Designing a minibinder against Streptococcus starch synthase

The target is starch synthase from Streptococcus, possibly a single domain of it: MKILFVAAEGAPFSKTGGLGDVIGALPKSLVKAGHEVGVVLPYYDMVETKFGDQMEDLFHFEVKVGWRGQYVGVKRTVLNGVTFYFIDNQYYFFRGHVYGDFDDGERFAYFQMAAVELMERVDFIPDVLHVHDYHTAMIPFLVKENTIGFKLITEFGLF

The starting design is a minibinder of 63 residues: MIRKFDVKSPFEAQDKLIDVLKELRVGEVVNLEFNLNGRIIFIRVKRLPEKGGRATFELDVRQ

Predicted starting complex, target first:
Amino acid sequence: MKILFVAAEGAPFSKTGGLGDVIGALPKSLVKAGHEVGVVLPYYDMVETKFGDQMEDLFHFEVKVGWRGQYVGVKRTVLNGVTFYFIDNQYYFFRGHVYGDFDDGERFAYFQMAAVELMERVDFIPDVLHVHDYHTAMIPFLVKENTIGFKLITEFGLF
Amino acid sequence: MIRKFDVKSPFEAQDKLIDVLKELRVGEVVNLEFNLNGRIIFIRVKRLPEKGGRATFELDVRQ
């Protein structure tokens, strides 16, 4: 199967807690089980600092947030057979931390819009879309009417 | 039974969805209808057994 994860953090690139650990481990286990696996993460400043030299720049596009087109850069690297796509926008993600800004709502709304558009632009149409925590809970409402044929799984750390 | 929500934005929609997810027990299924500014979105939600201590749900989204 083709499996795509969309998450706000993932080890070793970015981690604040349990979500980072899940995203650091589960995708590579699924590759070992014979699946084709991708992960979409924000391109945080800490990722640029530690892994910037490993990144391949793929392309860029825009998404509309309100009345403005917002730049979306796309970077890629492969680790343990898992393809990682990074959503690159330094205004939203070069903040010195993953969470805790007054505008986190807008930051992760942007991320989700960019991730949905990315999925349509890369030649990686998943059978299963796996999304995590409240930072990706808009995705059911952002997918287009003609985006069919995949199963949506959503997971949360605390309820 | 279908639970219905009128919402003005994807932000409001996600908040309502999360509230529903918090109420579900493992094995329960609920059918939701969201009216997002005239766009009707149906979501069938099933709560699955937890994986790694994380609450897990399967969503079937239709428009």

The site on the target includes a helical stretch carrying Ala137, Met138, Pro140 and Phe141, a strand from Lys151 to Gly157, and the terminal residues Leu158 and Phe159. The binder lays its fourth strand alongside the target's strand, pairing through the backbone of its residues 55, 57 and 59. Its first helix and middle strands gather around the target's Phe141, with the helix also reaching Met138, Phe156 and Phe159.

All structures and shifts in binding described here come from computer prediction rather than from experiments. Each mutant is made from, and compared with, the best design so far, called the baseline.

1. What happens with methionine in place of Phe57, in the binder's fourth strand? The mutant is predicted to weaken binding. In the baseline, Phe57 pairs with the backbone of the target's Thr154 and rests against Thr154, Phe156 and Phe159. The mutant yields no reliable bound structure, so its contacts cannot be compared. Methionine is also hydrophobic, but a flexible chain may be a poor substitute for a rigid ring among these aromatic neighbours. Phe57 stays.

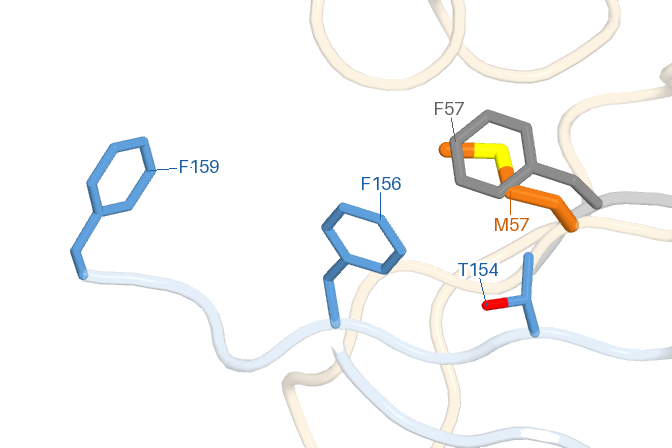
Methionine in place of Phe57 near the target's Thr154, Phe156 and Phe159, with the old side chain gray, the new one orange and target residues blue. The close-ups each come from a single predicted structure, whose polar contacts are dashed; only those that persist from model to model count as bonds in the text.

2. How does the design fare with serine in place of Ala55, on the same strand? This change is predicted to stabilize the complex. Like alanine, serine pairs with the backbone of the target's Phe156 and touches Phe159, but it adds a hydrogen bond to the backbone of Phe159. The binder's Glu50 also comes to rest on the target's Leu158. A hydroxyl on a short side chain plausibly secures the target's tail while adding little bulk. The mutant becomes the baseline.

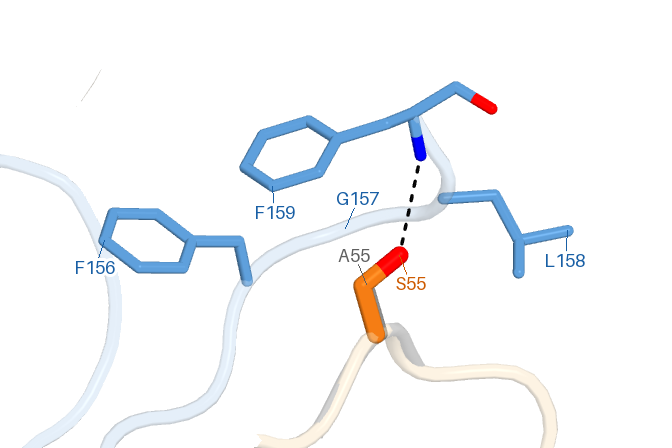
Serine in place of Ala55, with the target's Phe156, Gly157, Leu158 and Phe159.

3. What about serine in place of Gln14, in the binder's first helix? The mutant is expected to enhance affinity. Glutamine lies against the target's Ala137 and Met138 and hydrogen-bonds to the backbone of Met138. Serine touches both residues without that bond, while the binder's Pro10 picks up a contact with the target's Leu142. The smaller side chain may let the helix settle more comfortably, which would outweigh the lost bond. Ser14 is carried forward.

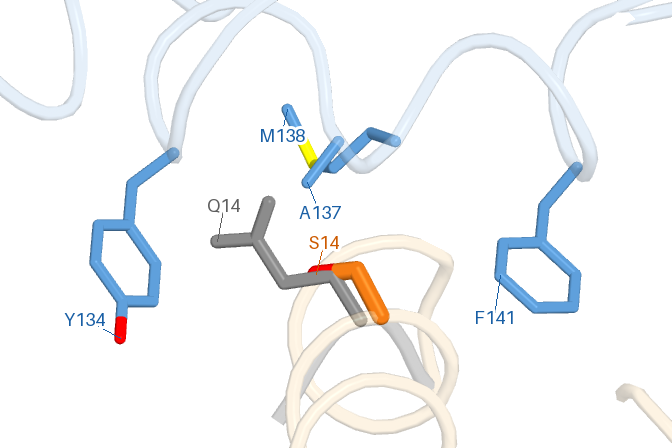
Serine in place of Gln14, with the target's Tyr134, Ala137, Met138 and Phe141.

4. What follows from three changes in the binder's loops: lysine in place of Arg25, arginine in place of Lys51 and alanine in place of Gly53? Together they are predicted to strengthen binding. Position 25 has no lasting contact with the target before or after. Lys51 only grazes the target's Glu155, whereas arginine forms a salt bridge with it and lies against the target's Leu26. Alanine turns glycine's faint touch on the target's Leu158 into steady packing. The binder's Arg54 and Thr56 also engage Glu155 more fully, though its Phe57 loses contact with the target's Phe156. Both the charge pairing and the added methyl group could help, but neither is tested alone. All three changes join the baseline.

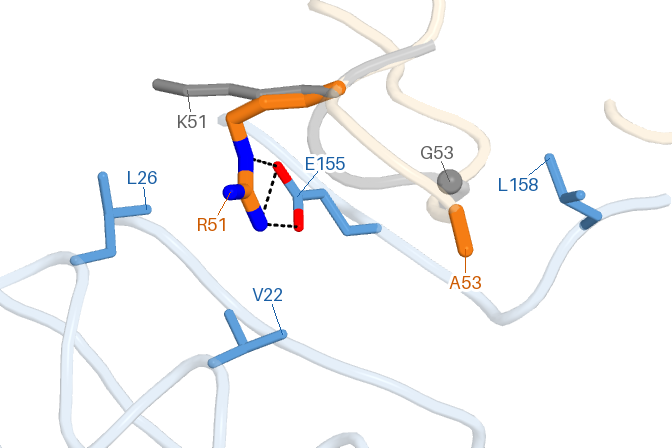
Arginine in place of Lys51 and alanine in place of Gly53, with the target's Val22, Leu26, Glu155 and Leu158.

5. Does valine in place of Thr56, in the binder's fourth strand, make a difference? Predicted binding is essentially unchanged. Valine has nearly the shape of threonine and still leans on the target's Glu155, but it cannot keep the hydrogen bond to that residue. Elsewhere, the binder's Phe57 regains the target's Phe156 and its Arg51 leaves Leu26. The hydroxyl seems dispensable, perhaps because the binder's arginines already pair with Glu155. The baseline keeps Thr56.

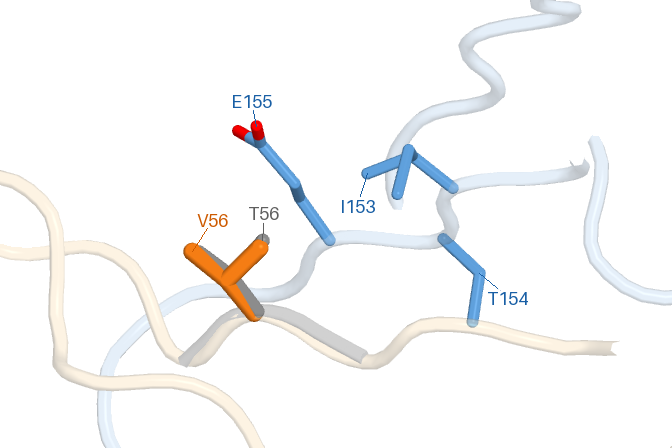
Valine in place of Thr56, with the target's Ile153, Thr154 and Glu155.

6. What is the effect of leucine in place of Phe34, in the binder's second strand? The mutant is a poorer predicted binder. Both side chains touch the target's Phe141, so the contacts alone do not explain the drop. One possibility is that a flat ring fits against Phe141, or within the binder's own core, better than a branched chain does. Phe34 is retained.

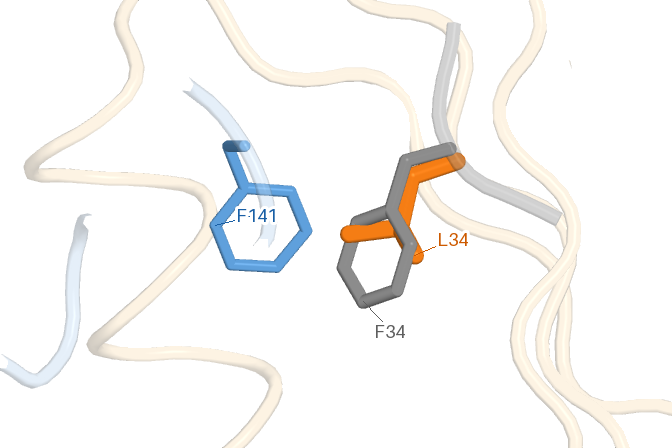
Leucine in place of Phe34, beside the target's Phe141.

7. How does the binder respond to methionine in place of Leu17, tryptophan in place of Phe34 and alanine in place of Phe57? The combination is predicted to destabilize the complex severely. In the baseline, Leu17 on the helix and Phe34 both meet the target's Phe141, while Phe57 covers Thr154 and Phe159. No trustworthy bound arrangement emerges for the mutant. Tryptophan may crowd one hydrophobic patch while alanine hollows out another, but the blame cannot be divided among the three changes. None is kept.

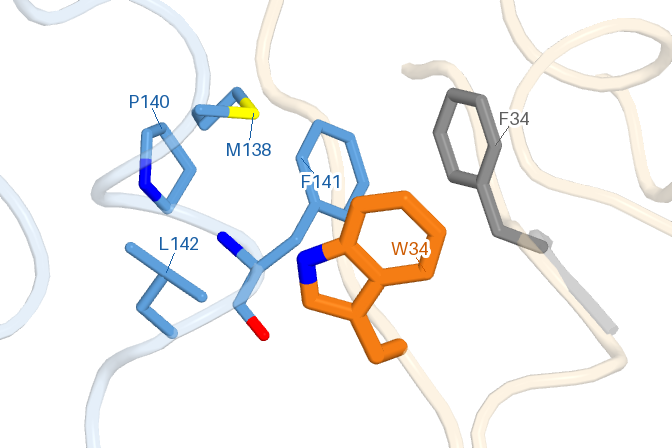
Tryptophan in place of Phe34, laid onto the baseline's pose, with the target's Met138, Pro140, Phe141 and Leu142.

8. And what of histidine in place of Phe34? Expected affinity stays about where it was. Histidine keeps the contact with the target's Phe141, although the binder's Gln63 slips off the target's Ile148. Set beside the leucine mutant, this suggests that a flat ring of moderate size matters more here than hydrophobicity alone. With no clear gain, the baseline keeps phenylalanine.

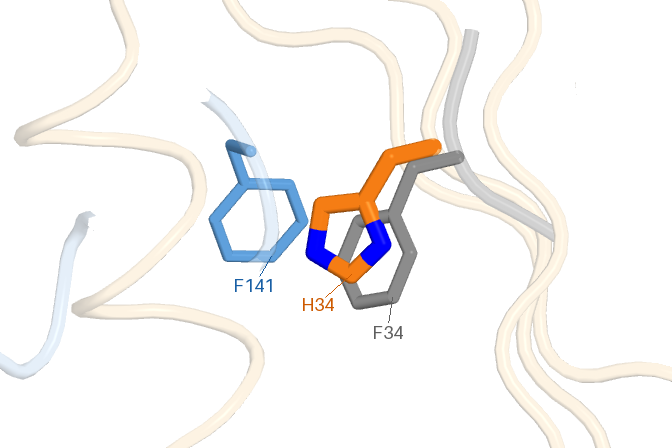
Histidine in place of Phe34, beside the target's Phe141.

9. What comes of asparagine in place of the binder's Ser55? The change is predicted to diminish binding sharply. Strand pairing survives, as does packing on the target's Phe159, but the extra hydrogen bond now goes to the backbone of Phe156 instead of Phe159. The binder's Glu50 and Ala53 both lose the target's Leu158, and Gln63 loses Ile148. The larger amide probably displaces the tail that serine holds, so being polar is not enough. Ser55 remains.

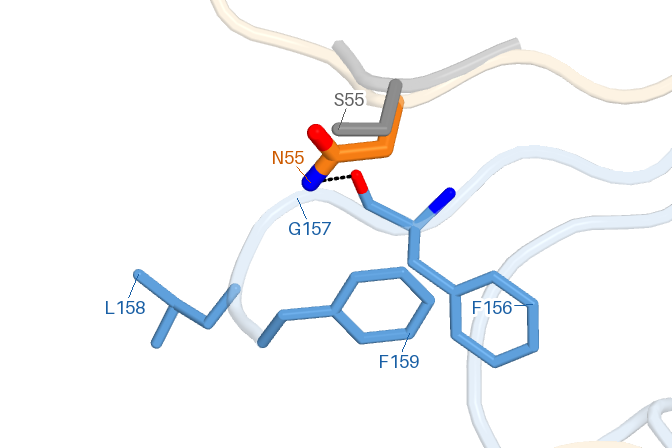
Asparagine in place of Ser55, with the target's Phe156, Gly157, Leu158 and Phe159.

10. What does methionine in place of Phe57 do on the current baseline? It is expected to reduce affinity greatly. This time there is a structure to inspect, and methionine keeps the ring's backbone pairing and its contacts with the target's Thr154 and Phe159. Along the same strand, however, the binder's Leu59 loses the target's Pro140 and Thr154, and Arg54 stops packing on Glu155. New contacts from the binder's Ile18 and Gln63 do not compensate. The ring may help seat the whole strand, and it stays.

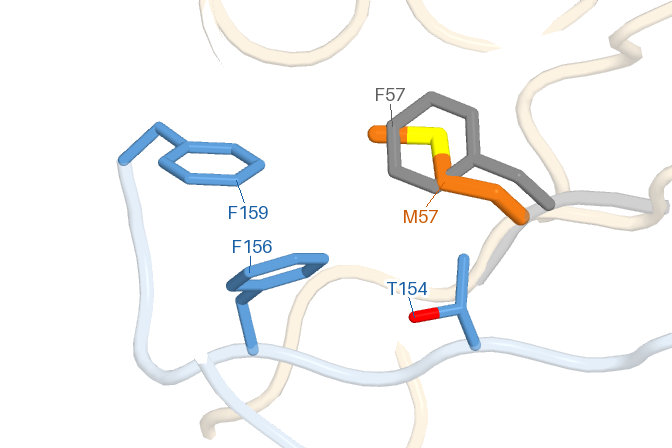
Methionine in place of Phe57, with the target's Thr154, Phe156 and Phe159.

11. How about leucine in place of the binder's Ser55? The mutant is predicted to weaken binding. Leucine keeps the strand pairing and touches the target's Leu158 as well as Phe159, but it cannot make serine's hydrogen bond to the Phe159 backbone. As with asparagine, the binder's Glu50 and Ala53 lose Leu158. Added bulk again appears to disturb the tail, though hydrophobic packing may soften the cost. Serine is retained.

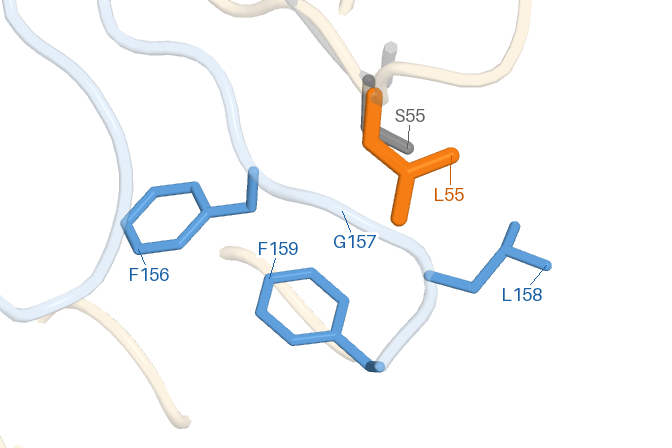
Leucine in place of Ser55, with the target's Phe156, Gly157, Leu158 and Phe159.

12. Does arginine in place of Glu50, a charge reversal in a binder loop, matter? It makes no appreciable difference to predicted binding. Either residue rests on the target's Leu158, and the binder's Phe57 regains Phe156 in the mutant. Leucine is uncharged, so the contact probably relies on the hydrocarbon stretch that both side chains share. Glu50 stays in the baseline.

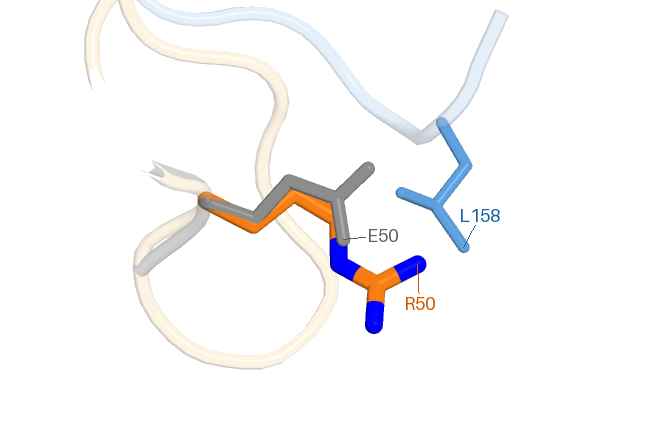
Arginine in place of Glu50, beside the target's Leu158.

13. What results from isoleucine in place of Phe34, tyrosine in place of Phe57 and isoleucine in place of Leu59? This mutant is a far poorer predicted binder. Positions 34 and 57 keep their target partners, and Ile59 still meets the target's Leu152 and Thr154 but no longer reaches Pro140. The binder's Leu21 and Ser55 stop packing on the target's Phe159, and its Ile41 leaves Phe141. A lost ring, an added hydroxyl and a shifted branch could each disrupt this snug hydrophobic layer, and their effects cannot be separated. The baseline stands.

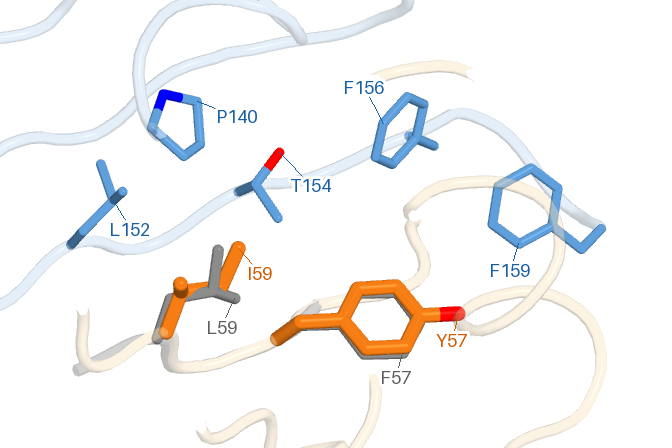
Tyrosine in place of Phe57 and isoleucine in place of Leu59, with the target's Pro140, Leu152, Thr154, Phe156 and Phe159.

14. What happens with glutamate in place of Ala13, isoleucine in place of Ala53 and serine in place of Glu58? The set is predicted to destabilize the complex markedly, and the mutant cannot be placed on the target with confidence. In the baseline, Ala13 touches the target's Phe141, Ala53 touches Leu158, and Glu58 lies on Ile153 and forms a salt bridge with Lys151. Putting a charge beside Phe141, adding bulk beside Leu158 and removing a salt bridge are all plausible causes. None of the changes is adopted.

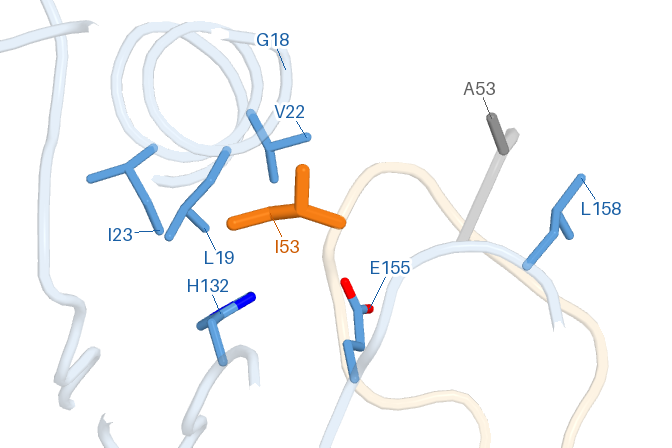
Isoleucine in place of Ala53, laid onto the baseline's pose, with nearby target residues including Leu19, Val22, His132, Glu155 and Leu158.

15. What does tryptophan in place of the binder's Ala53 do by itself? It is expected to reduce affinity substantially. Tryptophan touches the target's Leu158 just as alanine does, and the small shifts at the binder's Phe57 and Gln63 offer no clear explanation. The loop may simply lack room for a large side chain, which would also fit the mutant containing isoleucine here. Ala53 is kept.

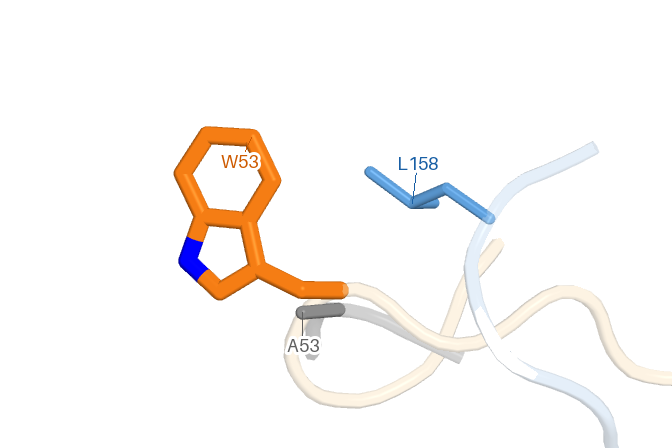
Tryptophan in place of Ala53, beside the target's Leu158.

16. How does the design fare with lysine in place of Arg44, glycine in place of Ala53 and alanine in place of Ser55? The mutant is predicted to diminish binding. Position 44, in the binder's third strand, has no persistent target contact with either residue. The other changes restore starting residues: glycine gives up the packing on the target's Leu158, and alanine gives up the hydrogen bond to Phe159. The binder's Glu50 also leaves Leu158, and Arg51 trades the target's Leu26 for a hydrogen bond to His130. A looser hold on the tail would agree with the earlier comparison of alanine and serine, though no change is isolated here. The baseline is unchanged.

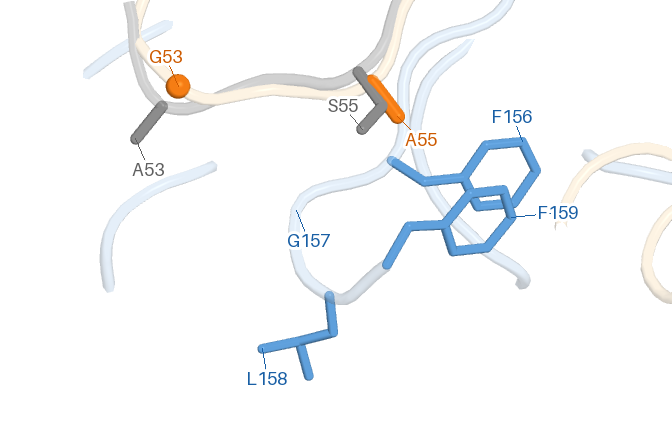
Alanine in place of Ser55 and glycine in place of Ala53, with the target's Phe156, Gly157, Leu158 and Phe159.

The best design overall is the fourth mutant, with Ser14, Lys25, Arg51, Ala53 and Ser55. It is a far better predicted binder than the start, and its interface is modelled with confidence: MIRKFDVKSPFEASDKLIDVLKELKVGEVVNLEFNLNGRIIFIRVKRLPERGARSTFELDVRQ

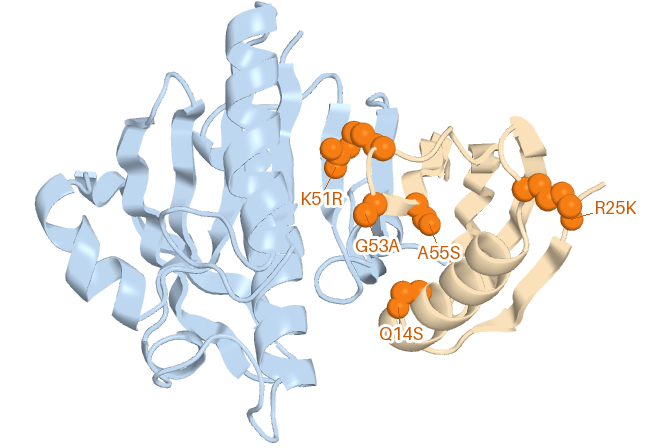
The whole final complex, with the target pale blue, the binder pale orange and the side chains that differ from the start as orange spheres.

For this target, the predictions favor a binder strand that pairs through positions 55, 57 and 59 with the target's Phe156, Thr154 and Leu152. Position 57 does best with phenylalanine, and Leu59 beside it reaches the target's Pro140. The target's Phe141 is cradled by the binder's Ala13, Leu17, Ile41, Ile43 and a moderately sized ring at 34, either phenylalanine or histidine.

Elsewhere they favor small side chains on the binder: serine at 14 against the target's Ala137 and Met138, serine at 55 to bond with the backbone of Phe159, and probably alanine at 53 against Leu158. The best design also pairs its Arg51 and Arg54 with the target's Glu155, and its Glu58 with Lys151, though none of these salt bridges is tested alone. Binder positions 50 and 56 tolerate the substitutions tried. The predictions argue against methionine at 57, leucine at 34, and larger side chains at 53 or 55, even when those residues still touch the same parts of the target.